Side-chain requirements of a minibinder against the endopeptidase HyCI

The target is the hydrogenase 3 maturation endopeptidase HyCI from a Candidatus Acetothermia bacterium, possibly represented here by a single domain. The binder is a 72-residue miniprotein.

Target sequence: MKVLLGIGNPLARDDGVGVWVAENFRKKGWFSFPARQAPENVIGKIARIRPVLLVAVDAVEMGLEPGEFRRLLPERDRGLWGSTHSLPLWALLKRCVPPSGTIVFLGIQPKDLSLGEGLSPEVEAGARRLLRLLLREELNAIPQLEPEEGE

Starting binder sequence: DPYVMFDSDGYEFIVELDKPAAKALMSALEDFSGYEVEISSSDGSSRIRLKPLTEEDYDKLAERLIDYFRSQ

Backbone model:
């Protein structure tokens, strides 16, 4: 089984984009978790699944154009990922996956983080492009964040 | 191969699988009584919406679904 995990706050505009992707992703052989602001609450369920692939999606400030998305490296990009959480999320997620399994961390550049529902047009367009790649399982087509881009 | 969405905020699961597998799943869950169910079908597939009545029922049904599909 493969798992898609969506993280963020749908009540803070583009901060809900990870949840939006998880709610709109439907593909055979996948379990989807729109976990919102409390991904730690689904860790036990994900671990019970023993996924061969775990894809986590969140809004990440990367200094990119709104709606751009990148694969993040857990060790190098640690300061960008999970800055809004009280727990070291990526370390917990690593424990959910068998040693032979894979974790992919995806960041989407937000534009509008004010209170309110709904994605900005640019972020929704980016999320739809990412969703199409995920539905095709084209993870290698997703660019990796380069060291100079995140600054 | 099934699709399952685990919506813990709305206390619901959305399951998509072919019709024979959907029938088998519902038979495997007939002894579980803490949820409402809505089934729709198209093109040889079924979408099953399971709505647990309580948070406890959600957690129990989540584990039952995971264990069921792992045993397939």
């Amino acid at each position: 089984m493969k798992v898609l995990l969506g993280i963020g706050n749908p009540l803070a505009r583009d901060d809900g984009v990870g949840v939006w992707v998880a709610e709109n992703f439907r593909k055979k052989g996948w379990f989807s978790f729109p976990a919102r602001q409390a991904p730690e609450n689904v860790i036990g369920k994900i671990a019970r699944i023993r996924p061969v692939l775990l894809v986590a999606v969140d809004a990440v400030e990367m200094g990119l154009e709104p709606g751009e998305f990148r694969r993040l490296l857990p060790e190098r990009d640690r300061g960008l990922w999970g800055s809004t959480h009280s727990l070291p999320l990526w370390a917990l997620l690593k424990r959910c996956v068998p040693p032979s399994g894979t974790i992919v961390f995806l960041g989407i550049q937000p534009k509008d983080l004010s209170l309110g529902e709904g994605l900005s047009p640019e972020v929704e367009a980016g999320a739809r492009r990412l969703l199409r790649l995920l539905l095709r399982e084209e993870l290698n087509a997703i660019p990796q964040l380069e060291p100079e881009e995140g600054e | 191969d099934p699709y399952v969405m685990f919506d813990s905020d709305g206390y619901e699961f959305i399951v998509e699988l072919d019709k024979p597998a959907a029938k088998a799943l519902m038979s495997a869950l007939e002894d579980f009584s803490g949820y409402e169910v809505e089934i729709s079908s198209s093109d040889g597939s079924s979408r099953i919406r399971l709505k647990p009545l309580t948070e406890e029922d959600y957690d129990k049904l989540a584990e039952r679904l995971i264990d069921y599909f792992r045993s397939q």

The site comprises a strand from Trp30 to Ala35, the loop from Phe25 to Gly29 that precedes it, nearby Glu23 and Arg36, and a basic helical patch around Lys45 and Arg48. The binder's first strand pairs with the target strand, and its second helix lies against the basic patch. All structures and binding outcomes are computational estimates, and none has been measured. Each trial edits the running best, initially the starting binder, and is compared with it.

1. D1R, P2D and D9N are predicted to bind far worse. In the starting design, binder Asp1 rests on target Lys28 and Gly29, Pro2 makes a backbone hydrogen bond to Gly29, and the loop residue Asp9 forms a salt bridge with target Arg36. The variant has no reliable modelled pose. Placing arginine near a lysine and neutralizing a salt-bridge partner are both plausible costs.

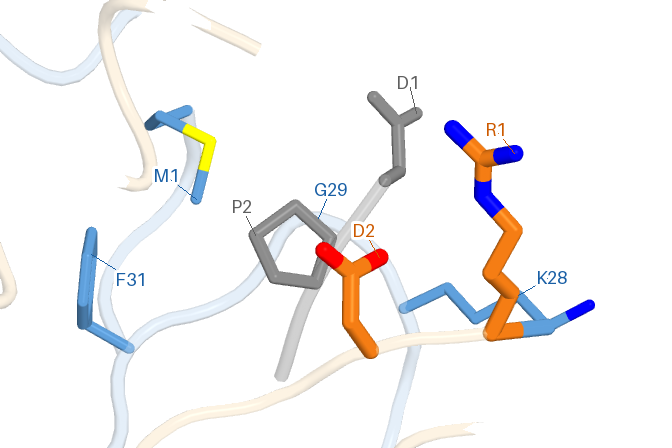
P2D and D1R near target Met1, Lys28, Gly29 and Phe31, with old side chains in gray, new ones in orange and target residues in blue. Throughout, dashed lines are the polar contacts of just the one model drawn; the text goes by what most predictions agree on, which may be fewer bonds.

2. The calculation strongly disfavors D7E, D9L and E16Q. Binder Asp7 and Asp9 originally pair with target Arg36, and Glu16, on the second strand, with target Arg26. The edits lengthen one acid and remove the others, which may leave those arginines poorly complemented, although the new complex is too uncertain to show this.

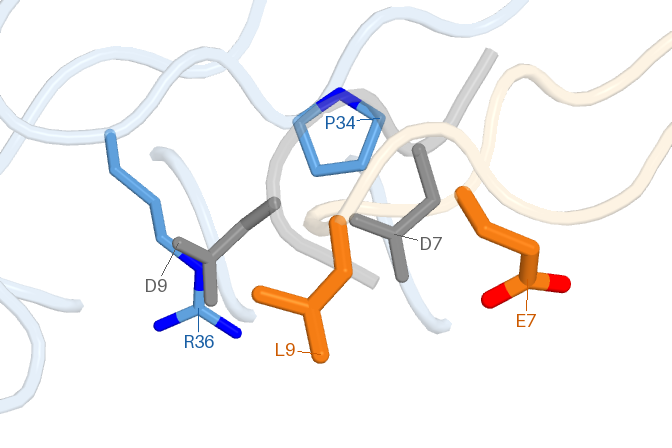
D7E and D9L beside target Pro34 and Arg36.

3. With Y3G, R47F and D67M, predicted binding is greatly reduced, and no dependable placement emerges. Binder Tyr3 had packed against target Phe25, Arg26, Lys27 and Ser32, a surface that glycine cannot cover. Methionine likewise cannot replace the salt bridge from binder Asp67 to target Arg48. These losses probably outweigh any relief from removing binder Arg47, which lies near the like-charged target Arg26.

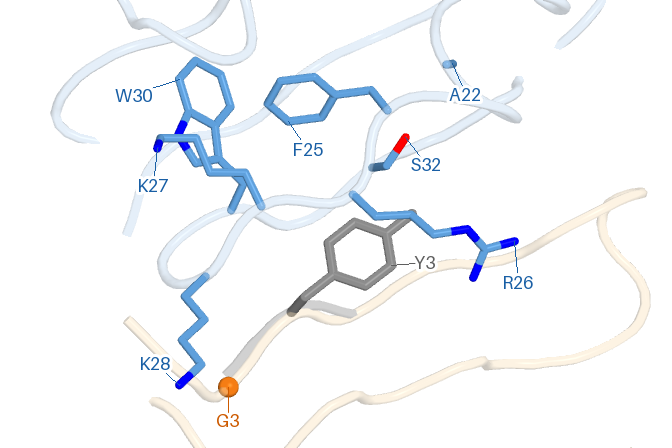
Y3G, laid onto the earlier design's pose, among target Phe25, Arg26, Lys27 and Ser32.

4. M5L, V15A and F69Y are expected to hurt considerably. Beforehand, binder Met5 lies on target Ser32 and Pro34, binder Phe69 touches target Phe31, and Val15 has no lasting contact. The variant cannot be positioned with confidence, and the old contacts do not explain so large an effect from modest substitutions.

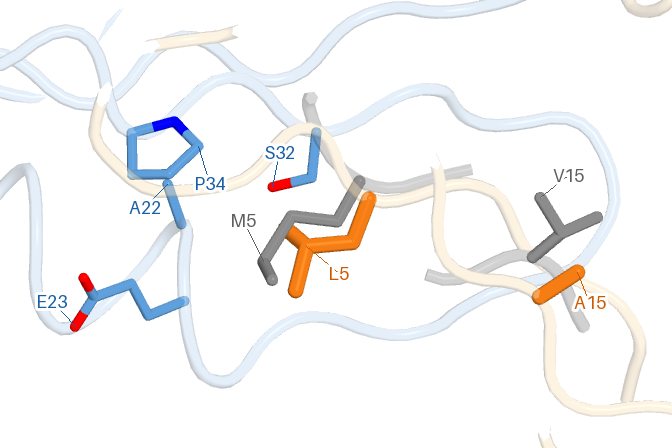
M5L and V15A with target Ala22, Glu23, Ser32 and Pro34.

5. The combination of V4A, E16Q and I66V is also predicted to bind much worse, with an unresolved pose. Binder Val4 pairs through its backbone with target Trp30 and Ser32 and packs on Phe31, while binder Ile66 covers target Lys45, Arg48 and Ile49. Shrinking both presumably loosens the packing, and glutamine gives up the salt bridge to target Arg26.

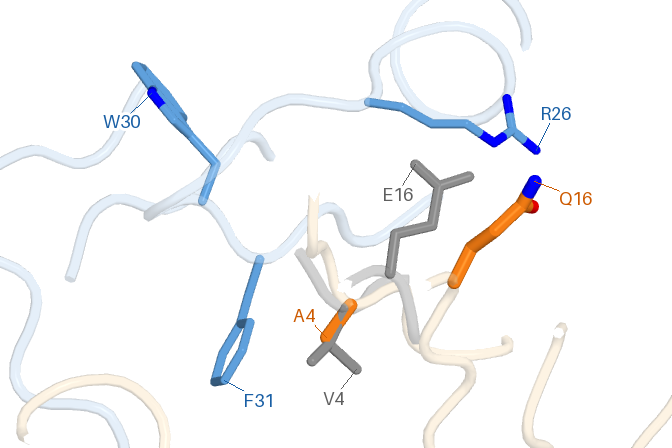
V4A and E16Q near target Arg26, Trp30 and Phe31.

6. Y3F, M5R and E63D are predicted to bind better, and all are carried forward in the new running best. Binder Phe3 lacks tyrosine's hydrogen bond to the backbone of target Phe25, but retains the packing and extends it to Trp30. Binder Arg5 keeps methionine's contacts, packs on target Glu23, and hydrogen-bonds to the backbone of Glu23 and Phe25, despite the nearby positive charge of Arg26. On the helix, binder Asp63 bridges to target Lys45 as well as Arg48, and Asp59 gains a backbone hydrogen bond with Lys45. The richer polar network may account for the gain, but no single edit can be credited.

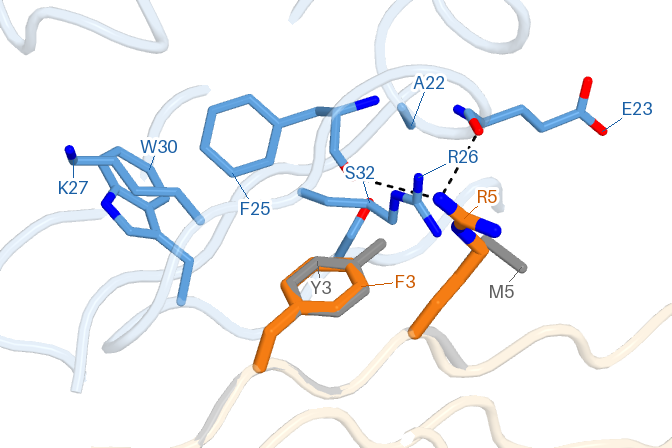
Y3F and M5R among target Glu23, Phe25, Arg26, Trp30 and Ser32.

7. Predicted binding is sharply reduced by P2D, F6I and D63N. Binder Asp2 keeps the backbone bond to target Gly29 but loses proline's packing on Met1. Binder Ile6, like phenylalanine, contacts target Phe31 and Phe33. At binder position 63, asparagine hydrogen-bonds to target Lys45 but forfeits the salt bridges, a likely cost on this basic surface. Binder Phe3 also leaves target Trp30, and binder Arg5 loses its bond to target Phe25.

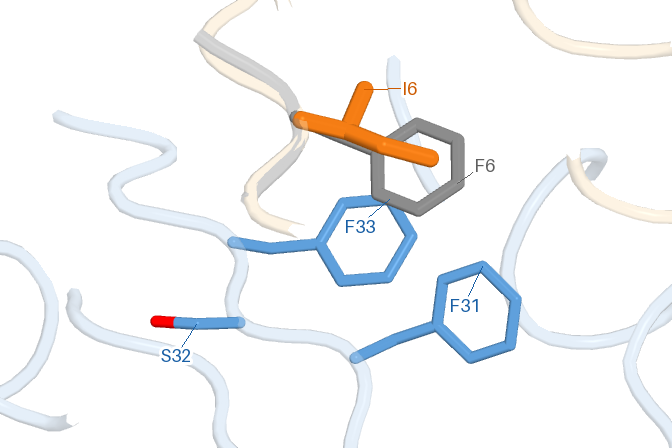
F6I against target Phe31, Ser32 and Phe33.

8. F3W, V4L and F6I are heavily disfavored by the calculation, which finds no convincing pose. All lie in the binder's first strand, where Phe3 fits against the target loop and Val4 and Phe6 meet target Phe31. The replacements remain hydrophobic, so their size or branching may be the difficulty.

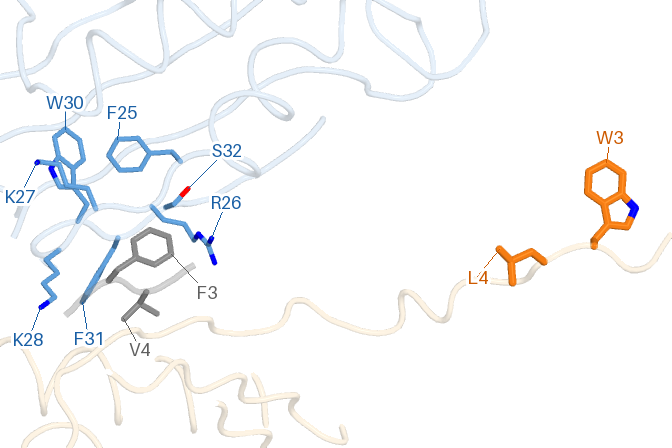
F3W and V4L, laid onto the earlier design's pose, near target Phe25, Arg26, Trp30 and Phe31.

9. The variant carrying P2D, R5K and F6V is predicted to bind far worse, and its placement is uncertain. Lysine preserves the charge of binder Arg5 but lacks the guanidinium group suited to bonding with the backbone of target Glu23 and Phe25 together. Valine offers target Phe31 and Phe33 less surface than phenylalanine, and the proline that touched target Met1 is gone. Any of these could contribute.

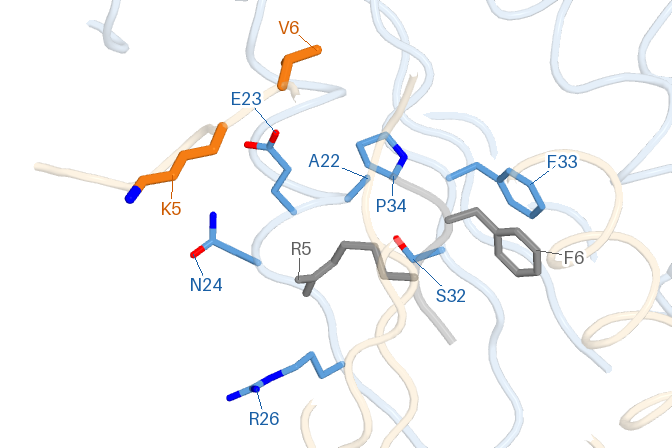
R5K and F6V, laid onto the earlier design's pose, near target Glu23, Ser32, Phe33 and Pro34.

10. D1S, F6L and G10N are expected to help, and this variant becomes the running best. Binder Leu6 preserves the packing on target Phe31 and Phe33 and the backbone bond to Ser32. Binder Ser1 only grazes target Lys28 and Gly29, and loop position 10 has no persistent contact before or after. Nearby, binder Asp7 gains packing on target Pro34 and binder Asp9 a hydrogen bond to the backbone of target Arg36, while binder Phe69 largely withdraws from target Phe31. The end of the strand may be better seated, though the responsible edit is unknown.

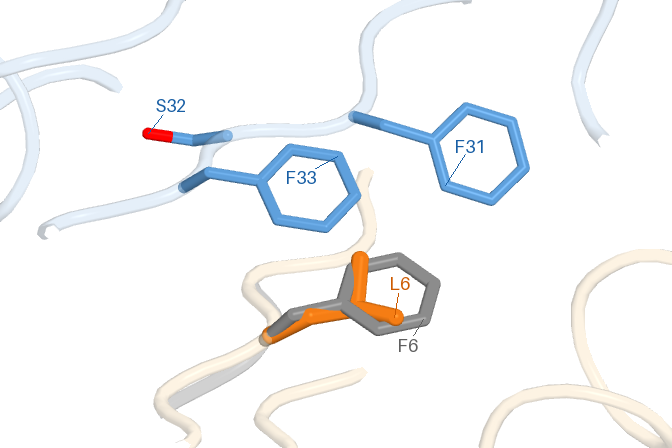
F6L against target Phe31, Ser32 and Phe33.

11. F3L, D67I and F69M bring a large reduction in predicted binding and leave the binder without a well-defined position. Leucine removes the ring that spans the target loop and Trp30, and isoleucine cannot form a salt bridge with target Arg48. These seem likelier causes than the change at binder Phe69, which scarcely reaches target Phe31.

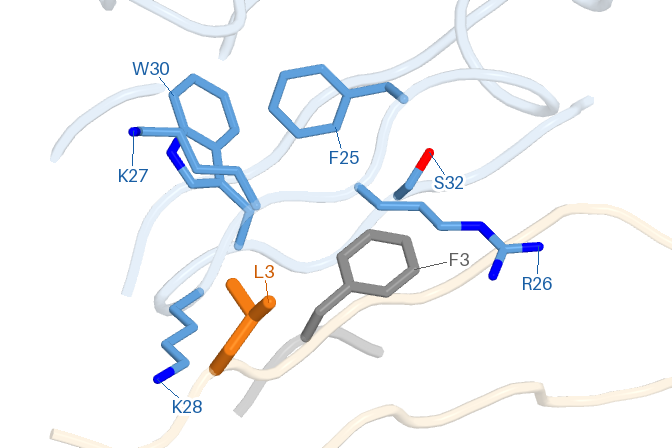
F3L, laid onto the earlier design's pose, among target Phe25, Arg26, Lys27 and Trp30.

12. After P2A, L17I and S27K, predicted binding is essentially unchanged, and the edits are not retained. Binder Ala2 maintains the backbone bond to target Gly29 without touching Met1, while binder positions 17 and 27 stay clear of the target. Binder Asp18 gains a salt bridge with target Lys28, and binder Ile66 reaches target Phe31, perhaps offsetting the lost bond from binder Arg5 to target Phe25.

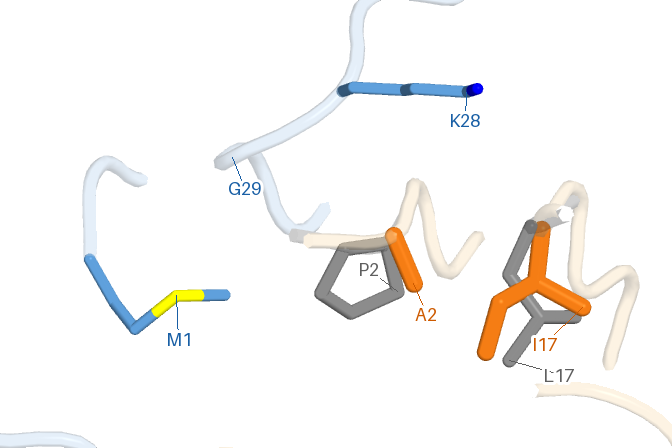
P2A and L17I with target Met1, Lys28 and Gly29.

13. S1Q, P2N and L6F are predicted to bind worse. Binder Gln1 is as peripheral as serine, and Asn2 keeps the bond to target Gly29 but not the packing on Met1. The restored binder Phe6 contacts the same residues as leucine, and Phe69 returns to target Phe31. The contacts offer little explanation, and although the result is compatible with a preference for leucine, it does not isolate one.

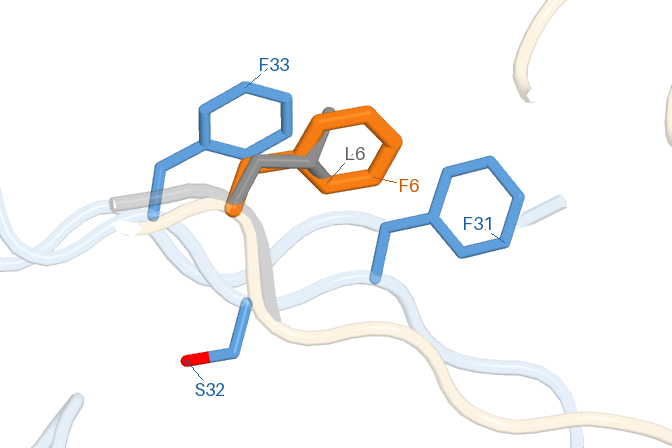
L6F beside target Phe31, Ser32 and Phe33.

14. The calculation markedly disfavors R47W, D67Q and F69Y. Binder Trp47, on the fourth strand, replaces a like-charge encounter with packing on target Arg26, and binder Tyr69 packs on target Phe31. However, binder Gln67 no longer engages target Arg48, and binder Glu16 leaves target Arg26 for Lys28. Hydrogen bonds to target Arg36 and Lys45 also disappear. The added packing, even with a new salt bridge from binder Asp18 to target Lys28, apparently fails to compensate.

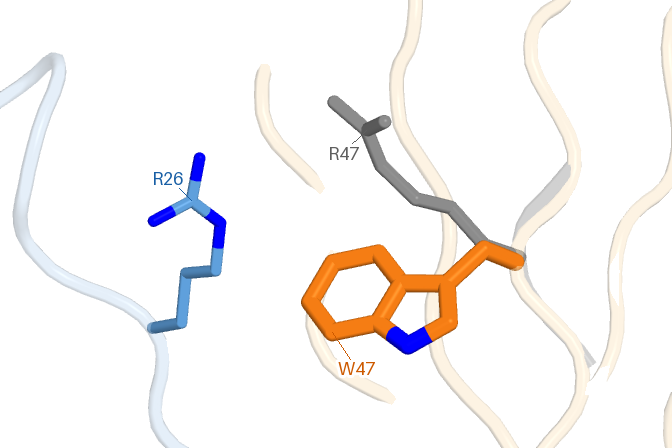
R47W next to target Arg26.

15. S1D, F3Y and D63Q are expected to hurt substantially. Binder Asp1 touches target Gly29. Binder Tyr3 regains its bond to the backbone of target Phe25 but loses Trp30, and binder Arg5 loses its own bond to Phe25, suggesting competition for that backbone. Binder Gln63 still packs on target Arg48 but forms no salt bridge, and binder Asp59 loses its backbone bond with target Lys45. As in trial 7, neutralizing position 63 accompanies a large predicted loss.

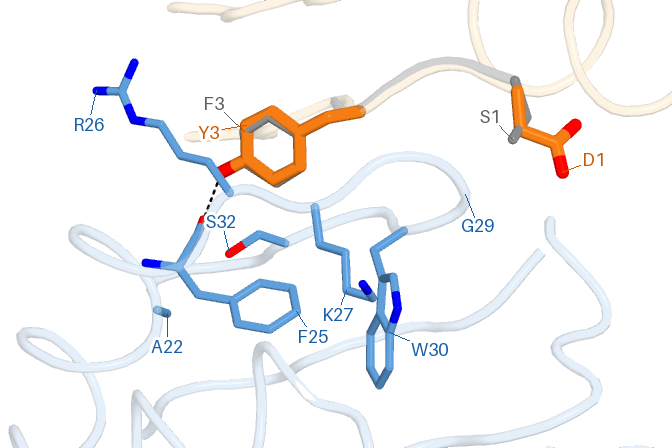
F3Y and S1D near target Phe25, Arg26, Gly29 and Trp30.

16. With R5V, L6Q and R47Y, the binder is predicted to bind much worse, and no trustworthy complex is obtained. Valine cannot reproduce the side-chain hydrogen bonding of binder Arg5, and glutamine brings a polar group to the position facing target Phe31 and Phe33. Removing the positive charge near target Arg26 at binder position 47 does not appear to make up for this.

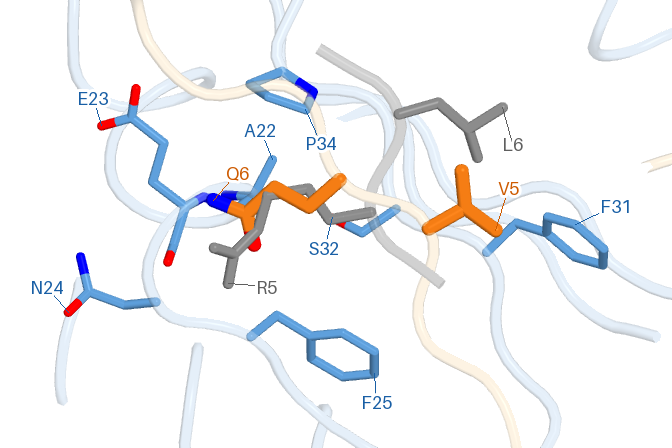
R5V and L6Q, laid onto the earlier design's pose, near target Glu23, Phe25, Phe31 and Pro34.

17. Predicted binding is reduced by D7Q, R47L and F69L, and the running best stands. Binder Gln7 turns a like-charge approach to target Glu23 into a hydrogen bond and still packs on Pro34. Binder Leu47 and Leu69 hardly reach target Arg26 and Phe31, respectively, although binder Ile66 gains contact with Phe31. The lost bond from binder Asp9 to the backbone of target Arg36 may matter, but the contacts explain the decline only in part.

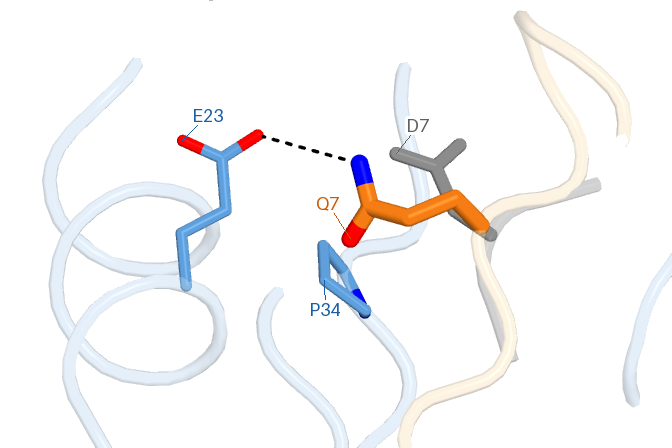
D7Q beside target Glu23 and Pro34.

The overall best is the design from trial 10, which carries D1S, Y3F, M5R, F6L, G10N and E63D and is predicted to bind far better than the starting binder, with a confidently modelled interface.

Final binder sequence: SPFVRLDSDNYEFIVELDKPAAKALMSALEDFSGYEVEISSSDGSSRIRLKPLTEEDYDKLADRLIDYFRSQ

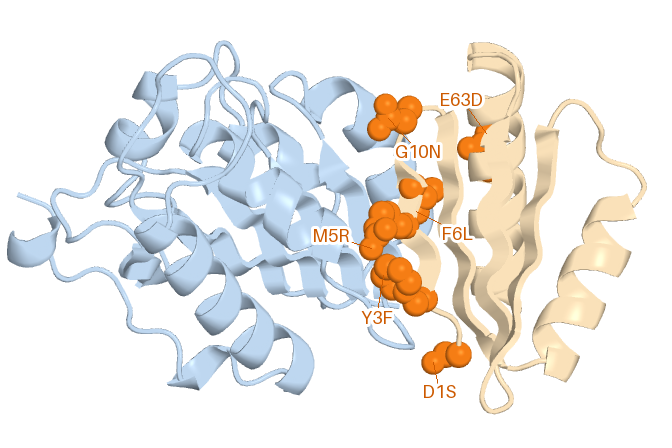
The final complex, with the target in pale blue, the binder in pale orange and side chains that differ from the start as orange spheres.

Because every trial combines edits, preferences at individual positions remain inferences. The predictions favor a binder strand paired with target Trp30 and Ser32. Along it, they favor phenylalanine at position 3 against the target loop, valine at 4 on target Phe31, arginine at 5 reaching the backbone of target Glu23 and Phe25, and leucine at 6 on target Phe31 and Phe33. Position 2 bonds through its backbone, and both proline and alanine appear tolerated.

Around this strand, the predictions favor acids facing the target's basic residues: binder Glu16 at target Arg26, Asp9 beside Arg36, and Asp59, Asp63 and Asp67 at Lys45 and Arg48. Binder Ile66 supplies hydrophobic packing within that patch, while the unedited Ala62 and Arg70 flank it. The calculations argue against neutralizing these acids, shrinking the packing residues, or placing a polar side chain at position 6. Relieving like-charge contacts at binder positions 7 and 47 brings no predicted gain in the combinations tried.